# Reading a minibinder interface with a DUF1488 family protein

The target is a DUF1488 family protein from Alphaproteobacteria, possibly a single domain of it: MDEFYFSVNIDANRTLCLAPLTDRRLAMAGQELADTSGYFLFEQHGEGDFAKVEILAHVVSEDAVSRLRSQFNMS

The starting design is an 87-residue minibinder: NPPPVILPIPLVIVNTPDGEPPPEPPIEVELYATVSAEDATVEAFTAKIMSVVNMLLKGLVKSEKLRKKLAKKYKKEIEKKIKKQLQ

Predicted structure:
């Protein structure tokens, strides 16, 4: 399954991301969620495989994914 | 050693004043407030959620006046939802 991933650097250590939650992202968040399907807005703190993940929102509507990507100038 | 507390808060965000039809569809999200168990108060959860709300509004709404008005509206709604969930 192809993964769509959009991100933008907030500053040197933080990246705002809009993407599905993979098993790795869930593990790095350490958060238990009832529904992990669809797209999520999350922050990555640091770099590499050890970057901490903080899940901020579940983006419910498909139209919202496109709008948020555009508004935050994500690539 | 209790784990952090996570509250999911559903919210629908529009980028126009009340009473005006939005030019774009509302944005539907479920926001996650994560706080330490020792700080699991209405105030702490509200602050975490409002940080995310303000970030979203800054990206979606160009007018600072409208952003502040919407933030006040959503803060009241969010506080109400959090109080309900913590009861």
């Amino acid at each position: 399954m192809d993964e769509f991933y959009f991100s933008v650097n907030i500053d040197a250590n933080r990246t705002l991301c809009l993407a599905p939650l993979t098993d790795r992202r869930l593990a790095m968040a350490g958060q238990e969620l009832a529904d992990t399907s669809g797209y999520f807005l999350f922050e990555q703190h640091g770099e590499g495989d050890f970057a901490k993940v903080e899940i901020l929102a579940h983006v419910v509507s498909e139209d919202a994914v496109s709008r948020l990507r555009s508004q935050f100038n994500m690539s | 050693n209790p784990p952090p507390v996570i509250l999911p808060i559903p919210l629908v965000i529009v980028n126009t004043p009340d009473g005006e039809p939005p030019p774009e569809p509302p944005i539907e999200v479920e926001l996650y407030a994560t706080v330490s168990a020792e700080d699991a108060t209405v105030e702490a959860f509200t602050a975490k959620i409002m940080s995310v709300v303000n970030m979203l509004l800054k990206g979606l709404v160009k007018s600072e006046k409208l952003r502040k008005k919407l933030a006040k509206k959503y803060k009241k709604e969010i506080e109400k939802k959090i109080k309900k969930q913590l009861q």

The site combines a strand edge with a neighboring helical surface. The binder's second strand forms backbone hydrogen bonds with target L56, H58 and V60. Its first helix covers hydrophobic target residues including L16, L56 and F72, while binder E24 and K48 form salt bridges with target R67 and E54, respectively.

All structures and binding effects described here are computed, not measured. Each candidate is built from and compared with the current lead, initially the starting design.

## E28K

Binder E28, in the second strand, rests against target V60 and pairs with its backbone. What does reversing its charge do?

Predicted affinity is essentially unchanged, and the current lead stays. K28 keeps both contacts and adds backbone bonding to target S61. Backbone pairing needs no particular charge, which may explain the tolerance.

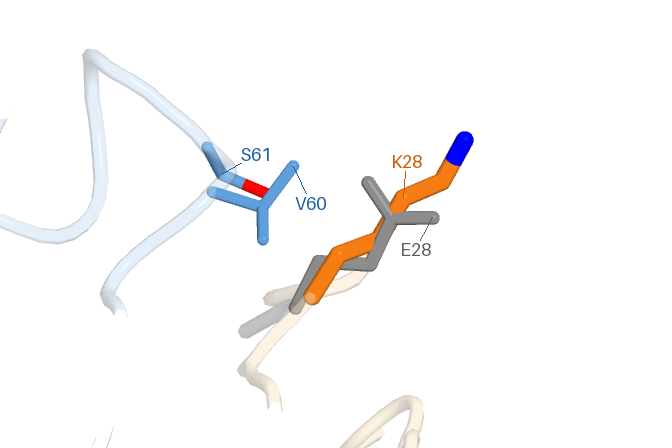
E28K is shown with the old side chain in gray, the new one in orange, and target V60 and S61 in blue. Here and below, any dashes link polar atoms that lie close in one sampled model; the text follows the consensus of the predictions, so the two can differ.

## I6T and Y32I

Binder I6, in the first strand, contacts target Q31. Binder Y32, in the second, lies against target L33 and I55 through H58. How do smaller side chains at both positions fare?

The predicted gain is large, and this candidate becomes the current lead. T6 only grazes the target, while I32 keeps tyrosine's contacts except H58. Binder T34 gains packing and a hydrogen bond with target Q31. Beta-branched isoleucine may suit the paired strand, but this comparison cannot separate the substitutions.

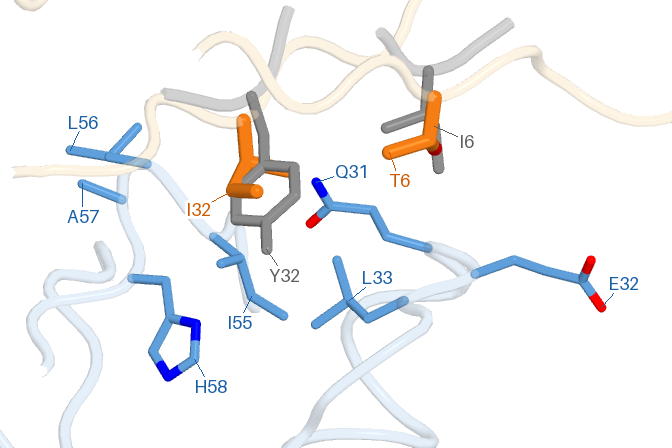
Y32I and I6T are shown with target Q31 through L33 and I55 through H58.

## E24L

Binder E24, in a loop, forms a salt bridge with target R67. What happens with an uncharged leucine?

Predicted affinity holds steady, so E24 stays. L24 lies against R67, and contact with arginine's carbon chain may offset the lost charge pair.

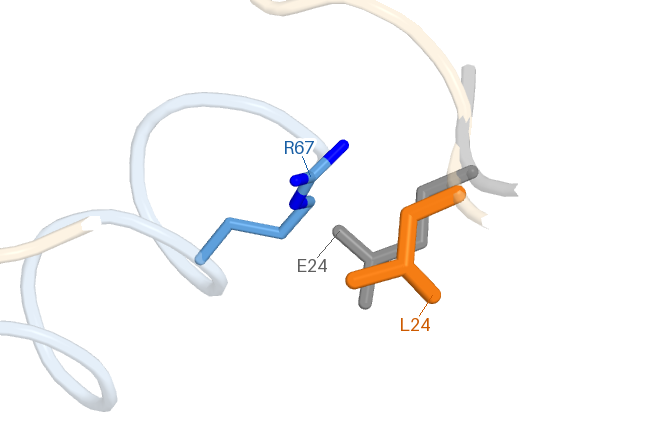
E24L is shown beside target R67.

## E24A

What if binder E24, the salt-bridge partner of target R67, shrinks to alanine?

Little change in affinity is predicted, and the current lead stands. A24 hardly reaches R67, suggesting that neither charge nor bulk matters much here.

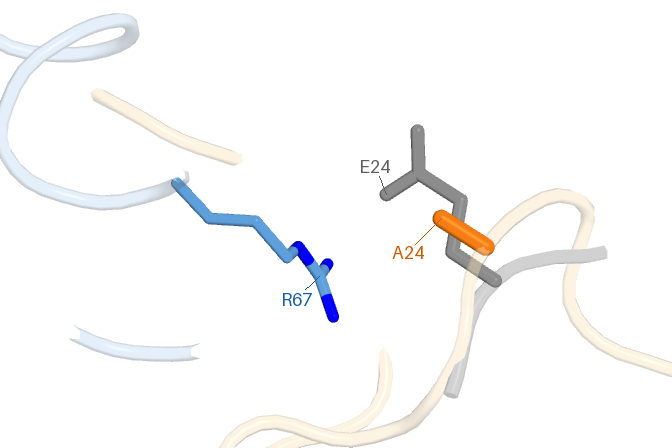
E24A is shown beside target R67.

## M55I and G59L

In the binder's first helix, M55 contacts target F72 and G59 brushes target Q71. What do two branched hydrophobic residues do here?

They are expected to reduce affinity and are dropped. L59 reaches F72, but I55 only skims target L16, and binder L56 loses its own F72 contact. The pair may disturb the seating of the helix, though neither substitution is isolated.

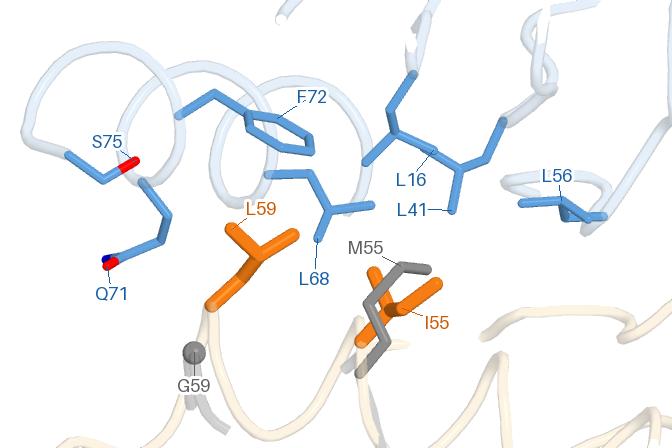
M55I and G59L are shown with target residues including L16, Q71 and F72.

## M55R

Binder M55 offers target F72 a flexible, nonpolar side chain. How does arginine compare?

Predicted affinity is about the same, and M55 remains. R55 forms a salt bridge with target E43, which plausibly compensates for the lost hydrophobic contact.

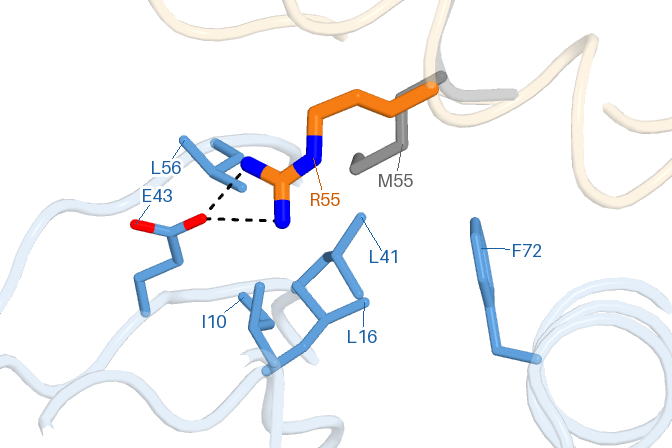
M55R is shown with target residues including L16, E43 and F72.

## L31V

Binder L31, in the second strand, makes only glancing contact with target L56 and A57. Does shortening it to valine matter?

There is no clear predicted gain or loss, so L31 is kept. V31 is equally peripheral, probably explaining the tolerance, although binder E28 regains a backbone bond to target V60 that the current lead lacks.

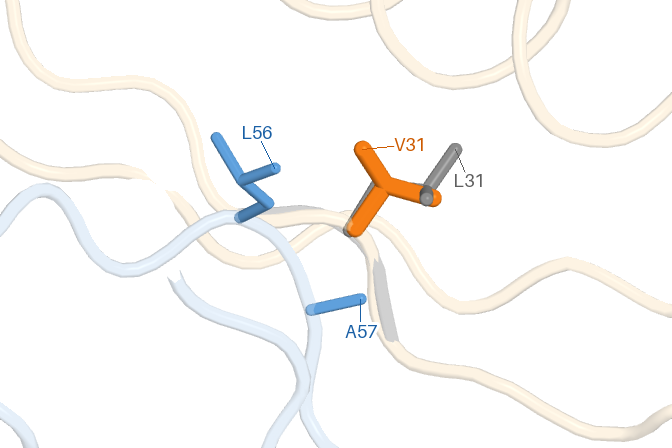
L31V is shown with target L56 and A57.

## E24M and K48R

Binder E24 pairs with target R67, and binder K48, in the first helix, pairs with target E54. What follows from methionine at 24 and arginine at 48?

Predicted affinity stays level, and neither is adopted. M24 rests on R67 while R48 preserves the bridge to E54, suggesting that either positive residue can serve at 48.

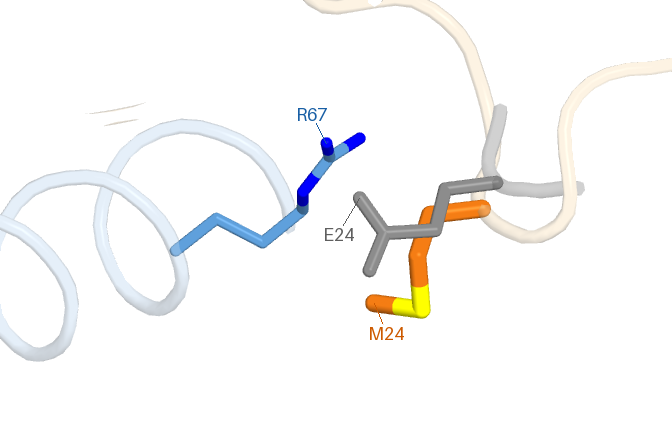
E24M is shown beside target R67.

## V29S and K48R

Binder V29, in the second strand, lightly touches target H58. What if it becomes serine while binder K48, the partner of target E54, becomes arginine?

Predicted affinity decreases sharply, and the pair is discarded. No reliable bound arrangement emerges, so there are no contacts to interpret. Since K48R is tolerated alongside E24M, suspicion falls on V29S, which may weaken the strand, but it is not tested alone.

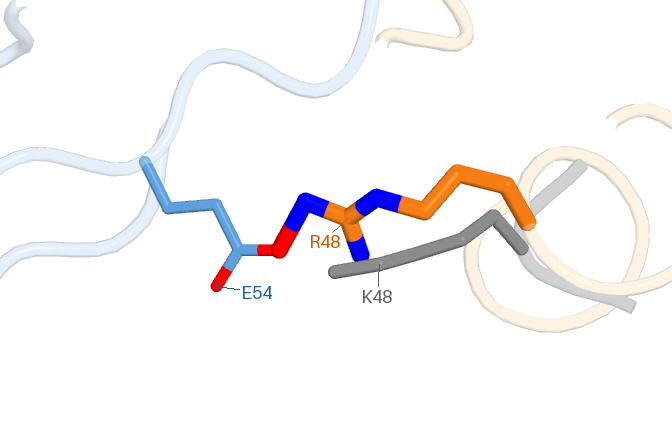
K48R is shown with target E54.

## E24P

Proline restricts the backbone. What happens when it replaces binder E24 opposite target R67?

The predicted effect is neutral, leaving the current lead in place. P24 sits against R67, further evidence that this salt bridge is dispensable.

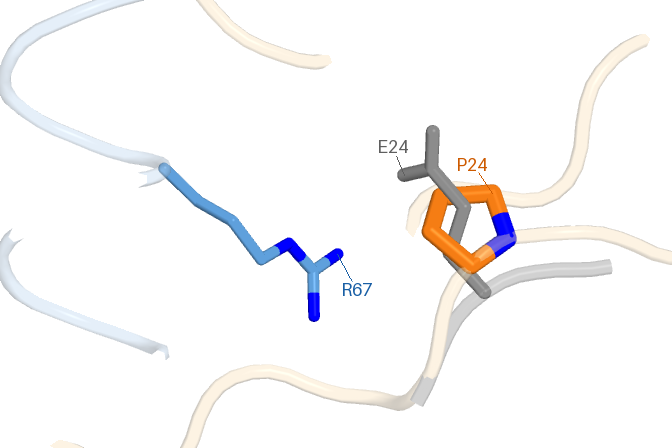
E24P is shown beside target R67.

## I32Y

Binder I32 contacts target L33, I55, L56 and A57. What does restoring tyrosine do while binder T6 stays?

Predicted affinity is lower, so I32 is retained. Y32 adds contact with target H58 and keeps the backbone bond to target L56, but binder T34 loses its packing against target Q31. Isoleucine may fit the strand better even though tyrosine reaches more of the target.

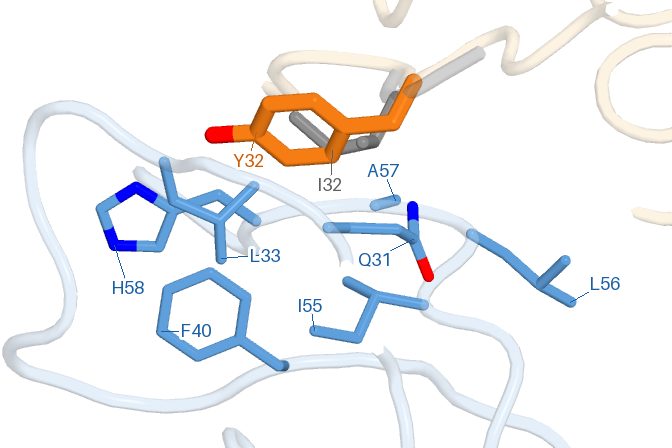
I32Y is shown with target Q31, L33, F40 and I55 through H58.

## T6I

Binder T6 grazes the target loop from Q31 to L33. What does restoring isoleucine do while binder I32 stays?

Predicted affinity increases, making this the current lead. I6 has no persistent target contact, but hydrogen bonds appear from binder P26 to target R67 and from binder E30 to target H58. The benefit is probably indirect, perhaps through the binder's own packing.

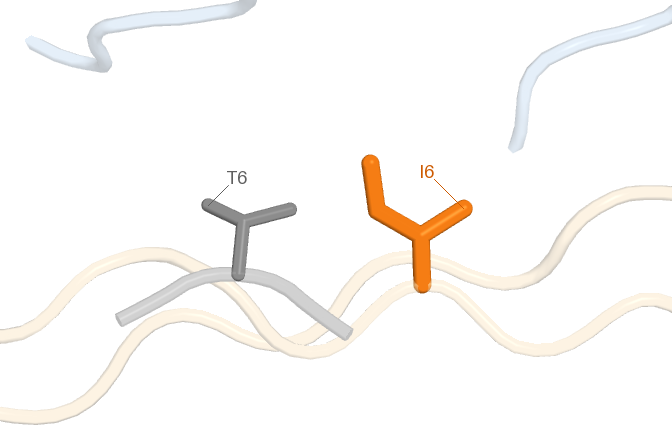
T6I is shown with the old binder overlaid on the new pose and no target residue close enough to draw.

## P8R and P23K

Neither binder P8, in the first strand, nor loop residue P23 contacts the target consistently. How do two positive replacements fare?

The result is a predicted loss, and both prolines stay. R8 bonds to the backbone of target D35, while K23 finds no steady partner. The newly gained hydrogen bonds of binder P26 and E30 disappear, possibly because removing prolines loosens the binder.

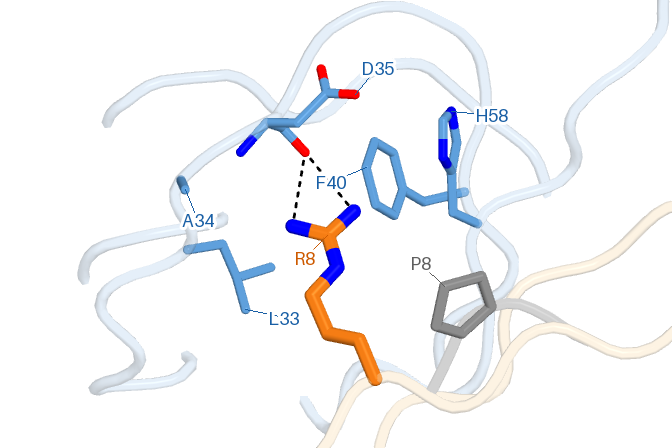
P8R is shown near target residues including D35, with the old binder overlaid on the new pose.

## P23K

What if only binder P23, which has no steady target partner, becomes lysine?

This is also expected to reduce affinity and is not kept. K23 makes no lasting contact, and the same two hydrogen bonds vanish. Proline may shape the loop that approaches target R67.

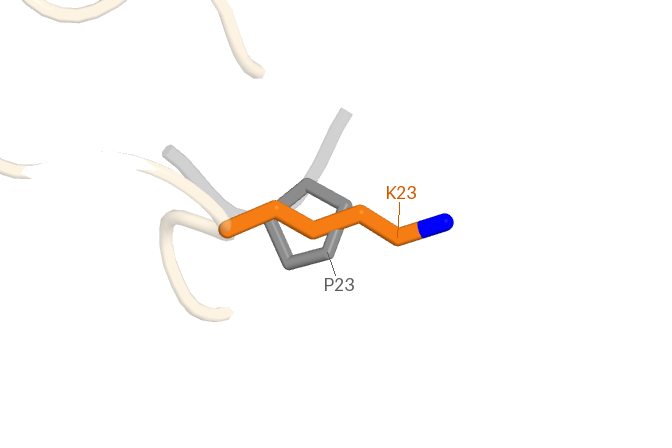
P23K is shown with no target residue close enough to draw.

## T16S and E43D

Binder T16, in a loop, and binder E43, in the first helix, both lack stable target contacts. What comes of trimming one carbon from each?

A large predicted loss follows, and the current lead stands. Neither new residue engages the target, yet binder P26 and E30 lose those same bonds and binder L56 leaves target L41. An effect on the binder's fold is possible.

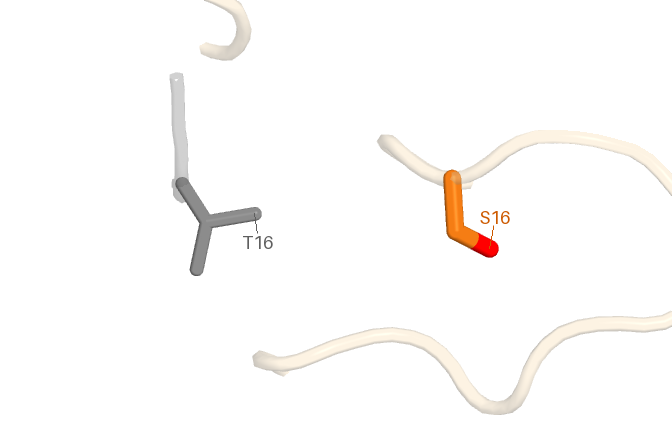
T16S is shown with the old binder overlaid on the new pose and no target residue within drawing range.

## T16S

Binder T16 has no regular contact with the target. How does serine fare without E43D?

Predicted affinity is again far lower, so T16 stays. S16 makes no steady contact either, and the P26 and E30 bonds are lost once more. The contacts do not explain so large an effect, but threonine's methyl group may support the fold.

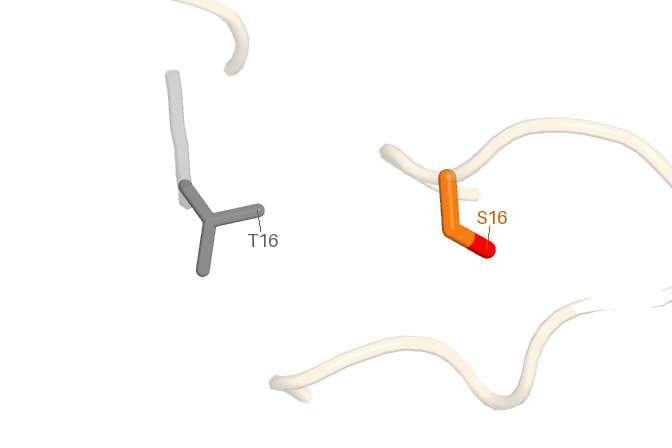
T16S alone is shown with the old binder overlaid on the new pose and no target residue nearby.

## P26L and V52L

The backbone of binder loop residue P26 bonds to target R67, and binder V52, in the first helix, contacts target L56. What does leucine at both positions do?

Predicted affinity decreases greatly, and neither is kept. Both leucines preserve those contacts and L26 adds packing against R67, but binder P25 loses its bond to that arginine. A looser loop or a crowded helix face could be responsible.

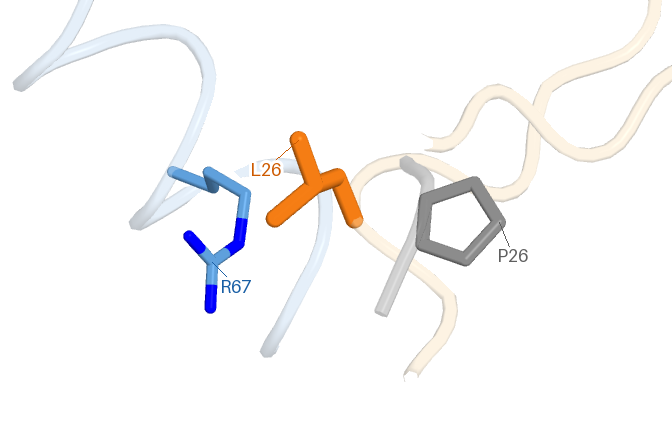
P26L is shown beside target R67.

## I27L and G59Q

Binder I27, in the second strand, nestles against target A64, R67 and L68, while binder G59 skims target Q71 and F72. How do leucine and glutamine compare?

Predicted affinity is lower, leaving the current lead unchanged. L27 keeps A64 and L68 but loses R67. Q59 reaches F72 as binder L60 loses it. As with G59L, a side chain at 59 may displace a neighbor, though both cases involve a second substitution.

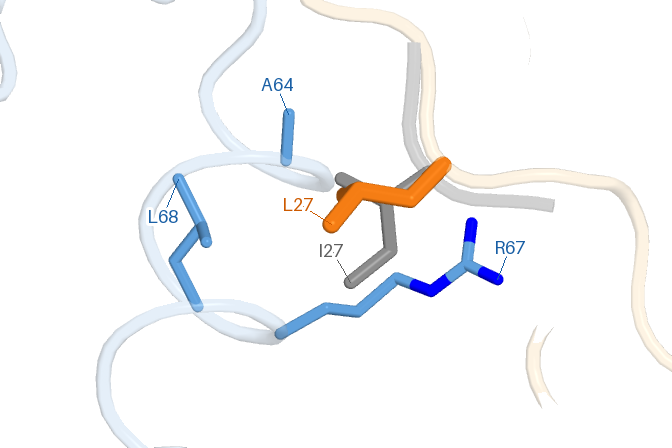
I27L is shown with target A64, R67 and L68.

## V29F and K48L

Binder V29 lightly touches target A57 through V59 and L68, and binder K48 pairs with target E54. What happens with an aromatic ring at 29 and leucine at 48?

The pair is expected to reduce affinity substantially and is discarded. F29 presses against target V59 and L68, binder I27 loses L68, and L48 has no steady target contact. Crowding, the missing salt bridge or both could explain the loss.

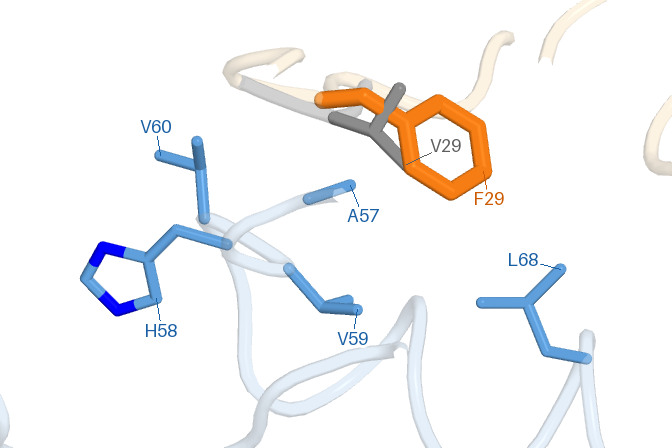
V29F is shown with target A57 through V60 and L68.

## The final design

The best design overall is the current lead established by T6I: NPPPVILPIPLVIVNTPDGEPPPEPPIEVELIATVSAEDATVEAFTAKIMSVVNMLLKGLVKSEKLRKKLAKKYKKEIEKKIKKQLQ

Its predicted affinity is far higher than the starting design's, and its interface is modelled with confidence. Because position 6 has returned to isoleucine, Y32I is the only net substitution and accounts for the gain.

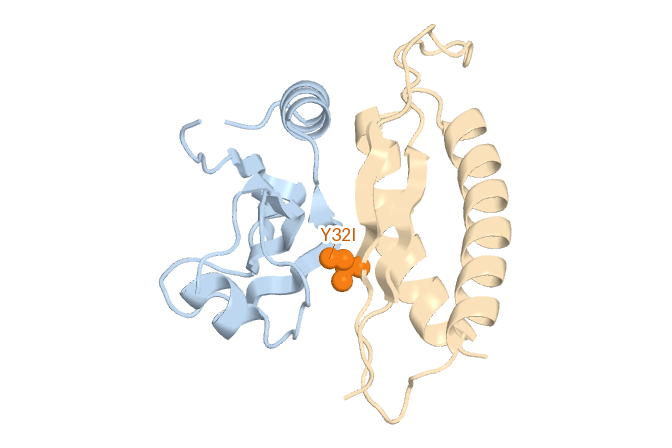
The final complex is shown with the target in pale blue, the binder in pale orange and the side chain that differs from the start as orange spheres.

## What this target wants from a binder

The predictions favor a binder strand paired with the target's strand edge, with binder E30 and I32 making backbone bonds to target H58 and L56. At 32 they prefer compact, branched isoleucine to tyrosine, set against target L33, F40, A57 and H58. On either side, binder I27 meets target A64, R67 and L68, and binder T34 bonds to target Q31.

The favored helix presents hydrophobic V52, M55, L56 and L60 to a target patch that includes L16, L41, L56 and F72, although arginine is tolerated at 55. Lysine or arginine at binder 48 complements target E54. Binder position 24 accepts varied side chains, and E28K and L31V make little predicted difference.

Away from direct contact, the predictions favor keeping binder I6, T16 and P23. They also argue against serine or phenylalanine at 29, added bulk at 59, leucine at 26, 27, 48 or 52, and isoleucine at 55, though these warnings rest on paired substitutions. A new target contact is no sure route to a predicted gain, especially if it displaces existing ones.